# Shaping a nanobody loop against coenzyme PQQ synthesis protein D

The target is coenzyme PQQ synthesis protein D from Ktedonobacterales, possibly one domain of it: MKEEQNILTDTSFPRLALKARVQIDKVTGQPILLYPEGVLLLNETGAAIVRLCDGSRSLLQIVEELSLQYRQSPAQIQPEIARYLVLLYRHSLLEIESSEFPSFH

The starting binder is a 119-residue nanobody: QVKLQESGGGLVQPGESLTLSCAVSVRITSGMSFGWYRQAPGKQREMVASIDGGGITNYLDSVKGRFTVSRDNTKNTVKLQMNSLKPEDTAIYYCNAIRYYPFASFAYWGQGTQVTVSS

Computed backbone of the complex, before any changes:
């Protein structure tokens, strides 16, 4: 069985790691993800996905919101979104839990 | 993760040539671009040459016509041919890779190789 499937399922709750922050580069206007070890360049869709990763949404909910926004079916976009989130997780830029993260609001 | 290892640096006289090589630890694909950067003592790191997945190159104005970047996807190497070297080309040269994914890109750096052009 694939290890990525055990890391991230439809009911997983991703949250951007506390060390990482999304910003807009003031010179280029491009979204970036800043963290202590470096900078990850994002496109507009990559930034939109990360902004939904606040610990209050499951993968299924994130996919459905983006499906509506981009007018594409969940089945068409979910594999790429999932691969992107696993990529961030493996670089320690994302946390993933099986339930909603505790809120500190 | 992508590891980059530079080689081919050394001490040369003005007007001589060097070839820098960058060994890439993963299979090179069209989803990757590469660059050579240099940093002289007391100066900021500057881009010298770049080559994208489609083979399009860009060069720092002061090295155009003297330096040539190339990539060999079958040998997993990136090269910088440096001709007509000048003392002002003295620096540590770094290989850089950018690996593009659908929503983001990651940058990787080598350790650097010293190039010294005697005055």
């Amino acid at each position: 069985m694939k290890e990525e499937q055990n890391i991230l399922t439809d009911t997983s709750f991703p949250r951007l790691a506390l060390k990482a922050r999304v910003q807009i580069d003031k010179v280029t206007g491009q979204p970036i993800l800043l963290y202590p070890e470096g900078v990850l360049l994002l496109n507009e869709t990559g930034a939109a996905i990360v902004r939904l990763c606040d610990g209050s949404r499951s993968l299924l909910q994130i996919v459905e919101e983006l499906s509506l926004q981009y007018r594409q079916s969940p089945a068409q976009i979910q594999p790429e979104i999932a691969r992107y989130l696993v990529l961030l997780y493996r670089h320690s830029l994302l946390e993933i839990e099986s339930s909603e993260f505790p809120s500190f609001h | 993760q992508v590891k980059l290892q530079e080689s081919g640096g050394g001490l040369v006289q003005p007007g001589e040539s060097l070839t820098l090589s960058c060994a890439v630890s993963v299979r090179i694909t069209s989803g990757m671009s590469f660059g050579w950067y240099r940093q002289a003592p007391g100066k900021q790191r500057e881009m010298v040459a770049s080559i994208d997945g489609g083979g399009i190159t860009n060069y720092l104005d002061s090295v155009k016509g003297r330096f040539t970047v190339s990539r060999d996807n079958t040998k997993n190497t990136v090269k910088l041919q440096m001709n007509s070297l000048k003392p002002e080309d003295t620096a540590i040269y770094y290989c850089n890779a950018i690996r593009y994914y659908p929503f983001a890109s990651f940058a990787y750096w080598g350790q650097g190789t010293q190039v010294t052009v005697s005055s």

The site combines target strands (Tyr35, Val39 to Leu42), helices (Thr45, Gly46, Ile49, Glu80, Tyr84, Leu87, His91) and loop residues Asn43 and Leu93. The nanobody meets it mainly through its CDR3 loop. Numbering runs sequentially along each chain, without an antibody scheme.

Every structure and change in binding here is computed, and none is measured. Each variant is built on the running best and compared with it, and all swaps are in the binder.

## The strand edge and the helical pocket

Problem: Ser105 makes a backbone-to-backbone hydrogen bond with target Leu41. What does Ser105→Asp do?

Solution: The modelled interaction gets weaker, and no reliable pose emerges. A carboxylate may be hard to keep hydrated beside the target's leucines.

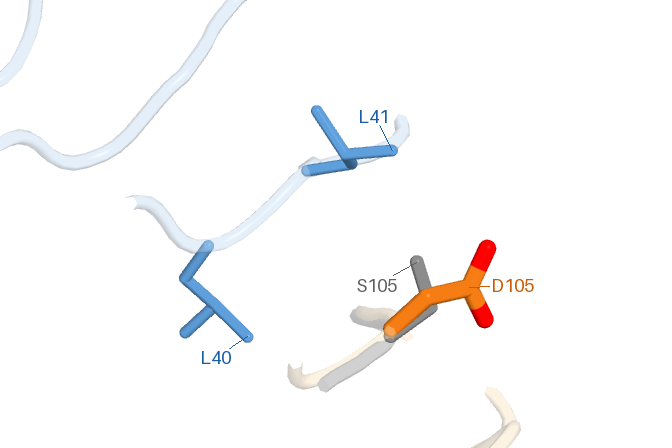
Ser105→Asp by target Leu40 and Leu41, with the old side chain gray, the new one orange and the target blue. In every panel, a dashed line is a polar contact in that particular model; the text follows the consensus of the predictions, so the two can differ.

Problem: Ser105 bonds to target Leu41, while Tyr108 grazes target His91. How does Ser105→Tyr + Tyr108→His fare?

Solution: It weakens the modelled interaction and leaves the pose uncertain. Tyrosine could crowd the backbone pairing, though either swap may be responsible.

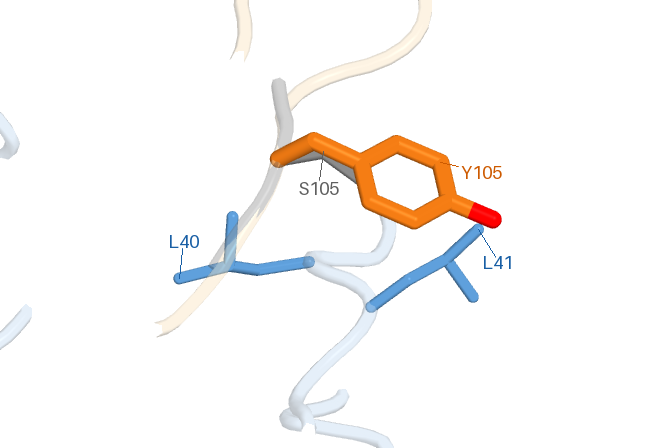
Ser105→Tyr beside target Leu40 and Leu41.

Problem: Tyr101 rests on target Leu87. Phe103 bonds to the backbone of target Asn43, its ring in a pocket of Thr45, Gly46, Ile49, Glu80 and Tyr84. What follows from Tyr101→Val + Phe103→Trp?

Solution: The modelled interaction is weaker, with no dependable placement. Tryptophan may overfill the pocket, or valine may fall short of the helix.

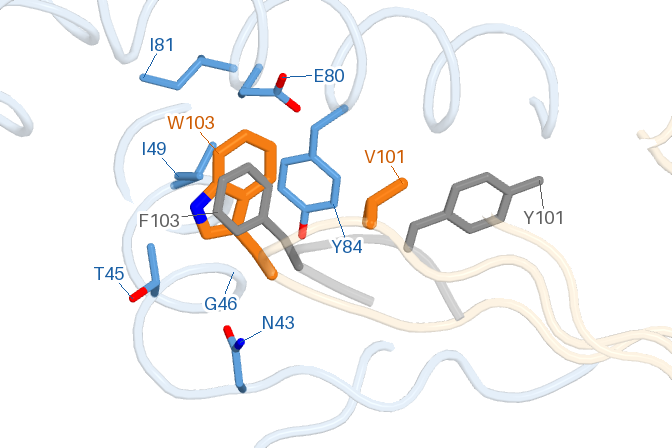
Tyr101→Val + Phe103→Trp, with target Asn43, Ile49 and Tyr84.

Problem: Asp52, in CDR2, has no lasting target contact, and Ser105 pairs with target Leu41. What about Asp52→Asn + Ser105→Ala?

Solution: The modelled interaction gets stronger, making this the running best. Ala105 keeps the backbone bond and Asn52 stays off the target, so the contacts do not explain the gain. A small nonpolar group plausibly suits the leucines, but neither swap is tested alone.

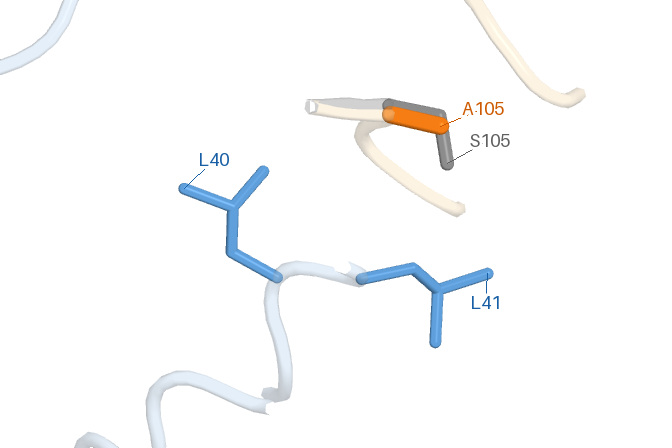
Ser105→Ala next to target Leu40 and Leu41.

## The pocket and its rim

Problem: Phe103 occupies the pocket between target Gly46, Ile49 and Tyr84. What happens with Phe103→Glu?

Solution: The modelled interaction becomes far weaker, and the pose is unresolved. The likely cost is trading a nonpolar ring for a buried charge, close to the like charge of target Glu80.

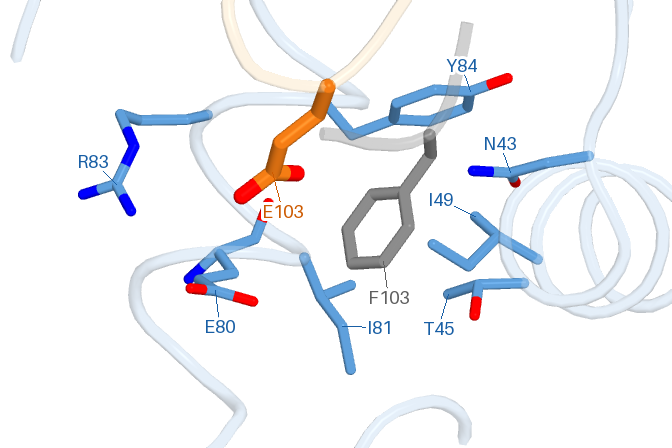
Phe103→Glu among target Asn43, Ile49, Glu80 and Tyr84.

Problem: Tyr101 touches target Leu87 beside the pocket that holds Phe103. How does Tyr101→Ile + Phe103→Glu compare?

Solution: A much weaker modelled interaction results, without a trustworthy pose. Glutamate alone does similar damage, so this says little about isoleucine.

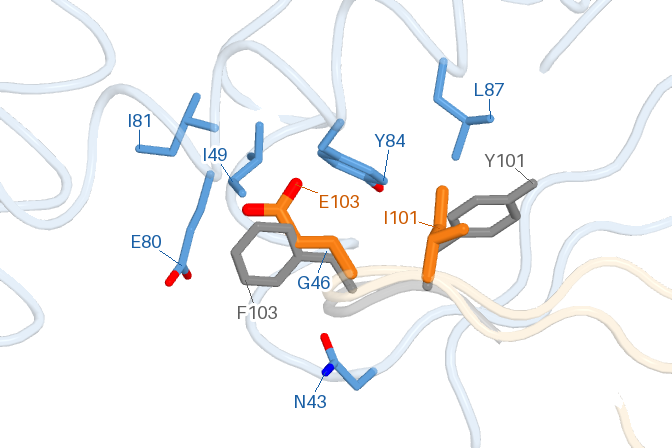
Tyr101→Ile + Phe103→Glu, overlaid on the earlier pose by target Ile49, Tyr84 and Leu87.

Problem: Tyr100 has no persistent target contact, whereas Phe103 sits in the pocket. What comes of Tyr100→His + Phe103→Glu?

Solution: The modelled interaction weakens sharply and the binder has no clear placement. Glutamate probably dominates, masking any effect of histidine.

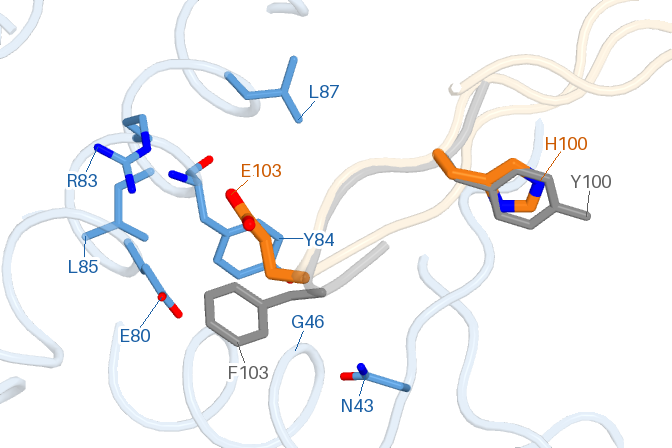
Tyr100→His + Phe103→Glu, overlaid on the earlier pose by target Glu80, Tyr84 and Leu87.

Problem: Tyr101 lies against target Leu87. What does Tyr101→Ile do by itself?

Solution: It strengthens the modelled interaction and joins the running best. Ile101 touches target Tyr84 as well as Leu87, Phe103 reaches target Ile81, and Ala104 reaches target Leu42. Pro102 gives up a backbone hydrogen bond to target Asn43, and Phe106 leaves Leu87. The compact, branched side chain seems to let the loop settle more snugly against the helix.

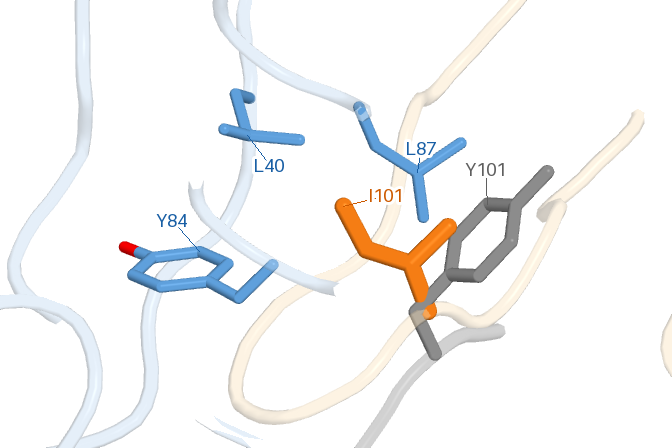
Tyr101→Ile with target Leu40, Tyr84 and Leu87.

## The aromatic contacts and the backbone beside them

Problem: Phe106 covers a patch formed by target Leu40, His91 and Leu93. What is the effect of Phe106→Leu?

Solution: The modelled interaction gets far weaker, and no convincing pose remains. Leucine is also hydrophobic, so the ring's reach and flat face probably matter.

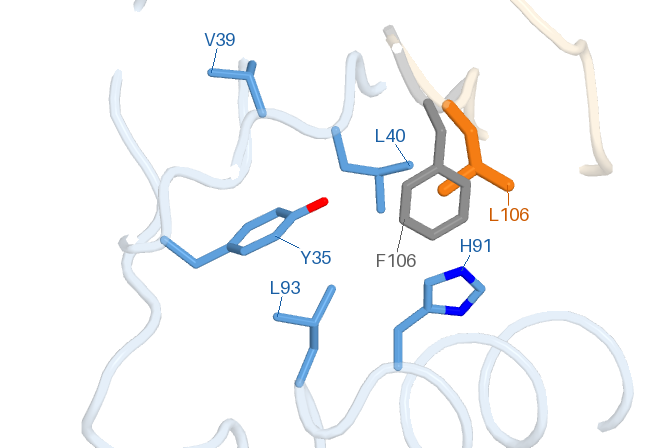
Phe106→Leu near target Tyr35, Leu40, His91 and Leu93.

Problem: Phe103 fills the helical pocket, and Ala107 brushes target Val39 and Leu41. Where does Phe103→Leu + Ala107→Arg lead?

Solution: It gives a much weaker modelled interaction and an uncertain pose. Leucine may underfill the pocket, although arginine could contribute too.

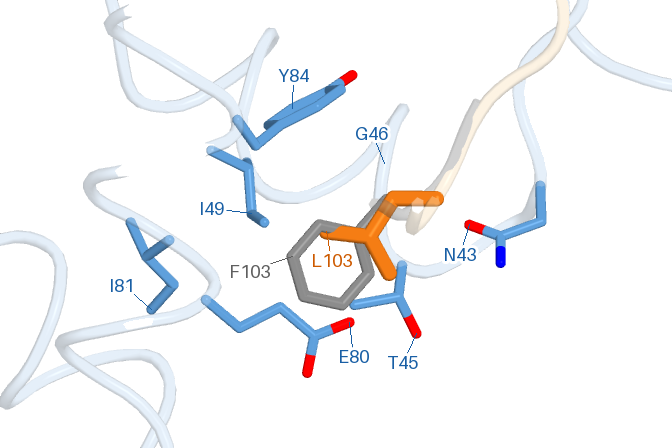
Phe103→Leu among target Gly46, Ile49, Ile81 and Tyr84.

Problem: Ala105 pairs its backbone with target Leu41. How does Ala105→Leu turn out?

Solution: The modelled interaction weakens greatly, with no reliable placement. Nonpolar character is apparently not enough here, as a larger side chain may keep the backbones apart.

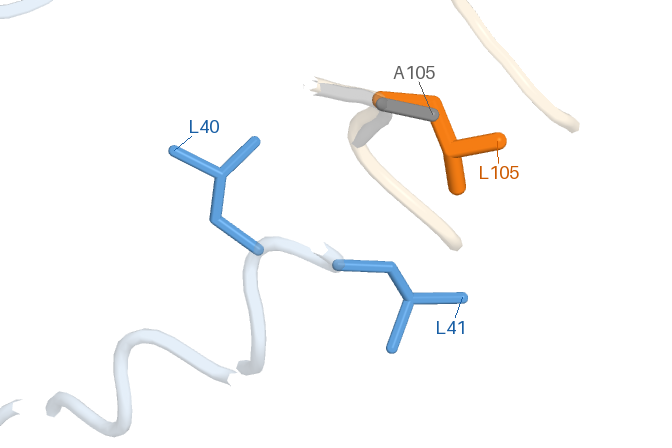
Ala105→Leu beside target Leu40 and Leu41.

Problem: Ala105 bonds to target Leu41, and Phe106 contacts target Leu40, His91 and Leu93. What does Ala105→Lys + Phe106→Pro bring?

Solution: The modelled interaction is far weaker and the pose undefined. Lysine adds length and charge at a seemingly tight spot, while proline removes the ring and restricts the backbone. Either could suffice.

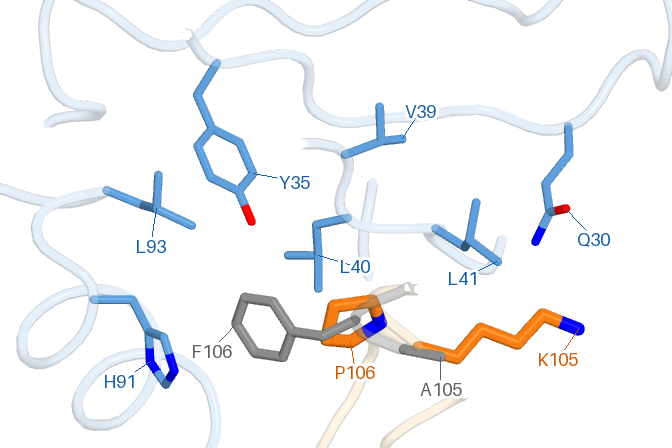
Ala105→Lys + Phe106→Pro, overlaid on the earlier pose by target Leu40, Leu41 and His91.

Problem: Phe103 lies against target Ile49, Ile81 and Tyr84, and Ala107 skims target Val39 and Leu41. What about Phe103→Ala + Ala107→Pro?

Solution: Here the modelled interaction gets much weaker, with no settled pose. Alanine would leave the pocket mostly empty, and proline lacks an amide hydrogen for strand pairing. Their effects cannot be separated.

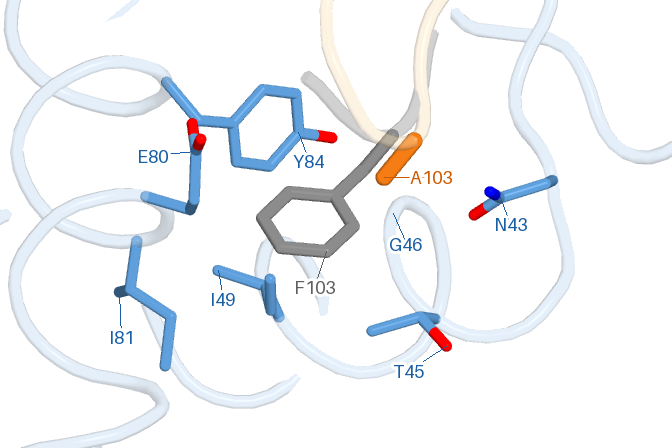
Phe103→Ala, overlaid on the earlier pose by target Ile49, Ile81 and Tyr84.

Problem: Ile101 touches target Tyr84 and Leu87, and Phe106 touches target Leu40, His91 and Leu93. What follows from Ile101→Tyr + Phe106→Ile?

Solution: A far weaker modelled interaction follows, and the placement is doubtful. Restoring tyrosine undoes an earlier gain, and isoleucine, like leucine, probably cannot stand in for the ring at 106.

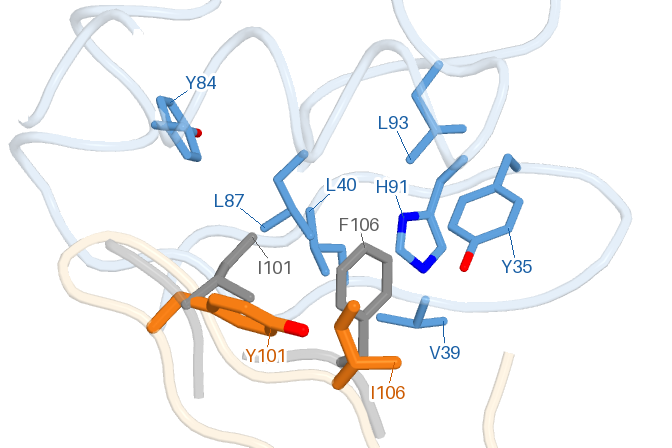
Ile101→Tyr + Phe106→Ile, with target Leu40, Tyr84, Leu87 and His91.

Problem: Pro102 leans on target Glu80 and Arg83, while Ala105 pairs with target Leu41. How does Pro102→Phe + Ala105→Leu do?

Solution: The modelled interaction weakens steeply, leaving no dependable pose. Leu105 alone has a similar effect, so the value of proline's rigidity stays unknown.

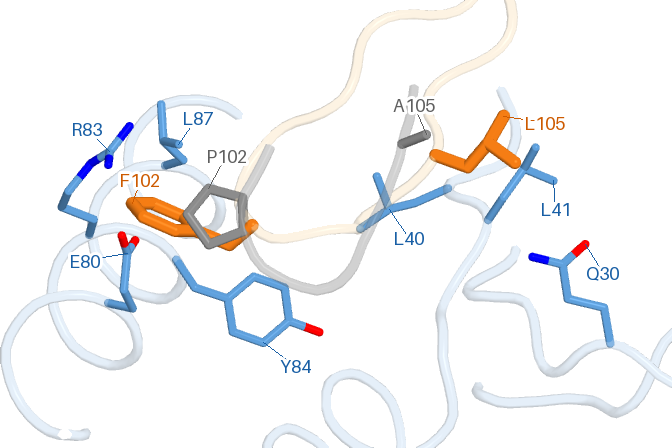
Pro102→Phe + Ala105→Leu, overlaid on the earlier pose by target Leu41, Glu80 and Arg83.

Problem: Phe103 and Ala105 make backbone bonds to target Asn43 and Leu41, respectively. What happens with Phe103→Gly + Ala105→Ile?

Solution: The modelled interaction is much weaker, and the pose cannot be trusted. Both new residues could still form those bonds in principle, but glycine likely vacates the pocket and isoleucine may crowd the strand.

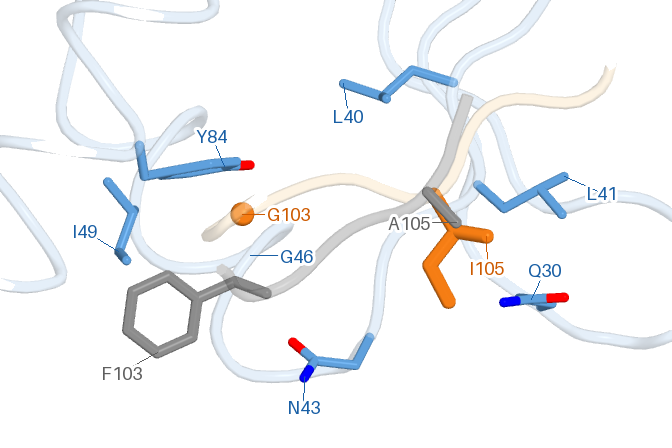
Phe103→Gly + Ala105→Ile, overlaid on the earlier pose by target Leu41, Asn43 and Tyr84.

## The loop around target Leu41

Problem: Ile98 only grazes target Leu41, and Phe103 nests beside target Ile49 and Glu80. What does Ile98→Val + Phe103→Asp do?

Solution: It makes the modelled interaction far weaker, with no clear pose. Aspartate probably shares glutamate's difficulty in the pocket, though valine's part is unknown.

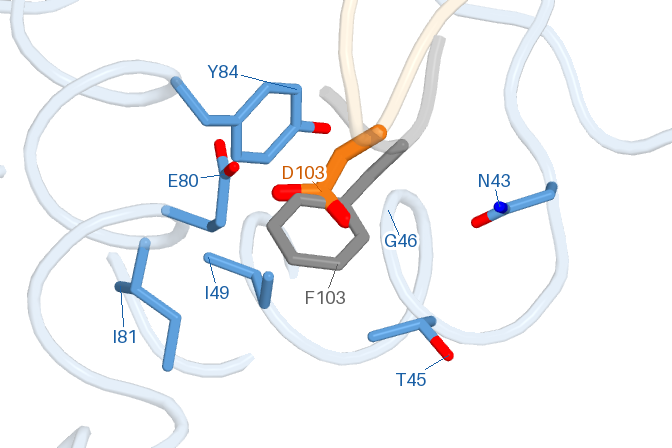
Phe103→Asp, overlaid on the earlier pose by target Ile49, Glu80 and Tyr84.

Problem: Ile98 brushes target Leu41, and Ala104 rests on target Leu40 and Leu42. How does Ile98→Arg + Ala104→Gly fare?

Solution: The modelled interaction gets stronger, and both swaps enter the running best. Arg98 lies against target Leu41, while Gly104 only skims target Leu41, Leu42 and Asn43. Ile101 gains target Leu40 and Phe106 regains target Leu87, although Phe103 loses target Ile81. Arginine's long hydrocarbon stem may cover the leucine, and glycine may let the loop reseat, but neither can claim the gain alone.

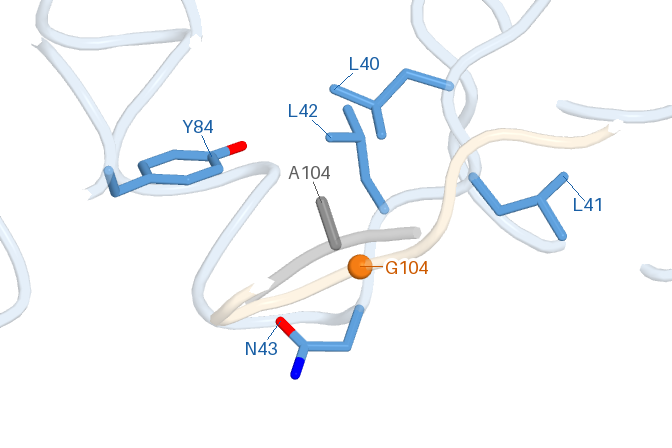
Ala104→Gly alongside target Leu40, Leu41, Leu42 and Asn43.

Problem: Ala107 now makes a backbone-to-backbone hydrogen bond with target Val39 and touches Leu41. What is the result of Ala107→Gln?

Solution: The result is a stronger modelled interaction, and the swap is kept. Gln107 has the same partners, so the contacts offer no clear explanation. Its longer side chain might cover Leu41 more fully while leaving the amide in water.

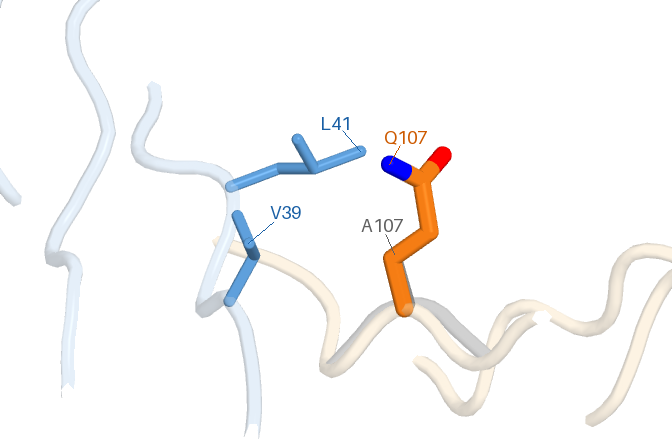
Ala107→Gln by target Val39 and Leu41.

## The whole interface

The best design overall carries Asp52→Asn + Ile98→Arg + Tyr101→Ile + Ala104→Gly + Ser105→Ala + Ala107→Gln. Its modelled interaction is far stronger than the starting nanobody's, and its interface is predicted with confidence.

Its sequence is: QVKLQESGGGLVQPGESLTLSCAVSVRITSGMSFGWYRQAPGKQREMVASINGGGITNYLDSVKGRFTVSRDNTKNTVKLQMNSLKPEDTAIYYCNARRYIPFGAFQYWGQGTQVTVSS

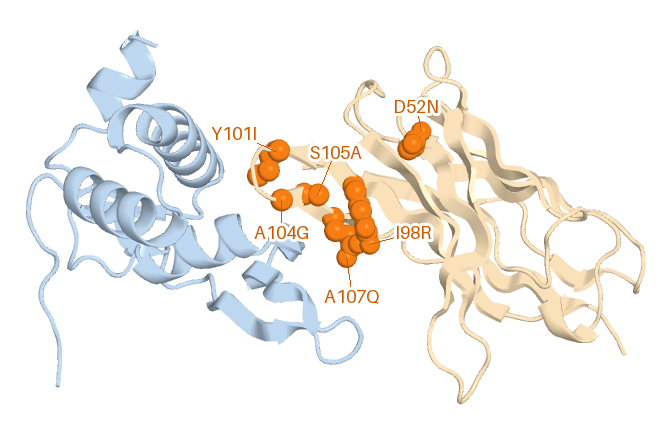
The final complex, with the target pale blue, the binder pale orange and the side chains that differ from the start as orange spheres.

The predictions favor a loop that runs along the target's strand edge, with binder residues 103, 105 and 107 bonding backbone to backbone with target Asn43, Leu41 and Val39. Phenylalanine is preferred at 103, in the pocket by target Gly46, Ile49 and Tyr84, and at 106, against target Tyr35, Leu40, Leu87, His91 and Leu93. Every variant that replaces either ring weakens the modelled interaction, although most include another swap.

Around those anchors, the models favor branched, nonpolar isoleucine at 101, against target Leu40, Tyr84 and Leu87, and a small residue at 105. Longer side chains with polar tips, Arg98 and Gln107, lie against target Leu41, with Arg98 supported only in combination with Gly104. The binder's unchanged Arg99 adds a hydrogen bond to target His91. What the predictions most clearly discourage is an acid in the pocket at 103, bulk or negative charge at 105, and an aliphatic replacement for the ring at 106.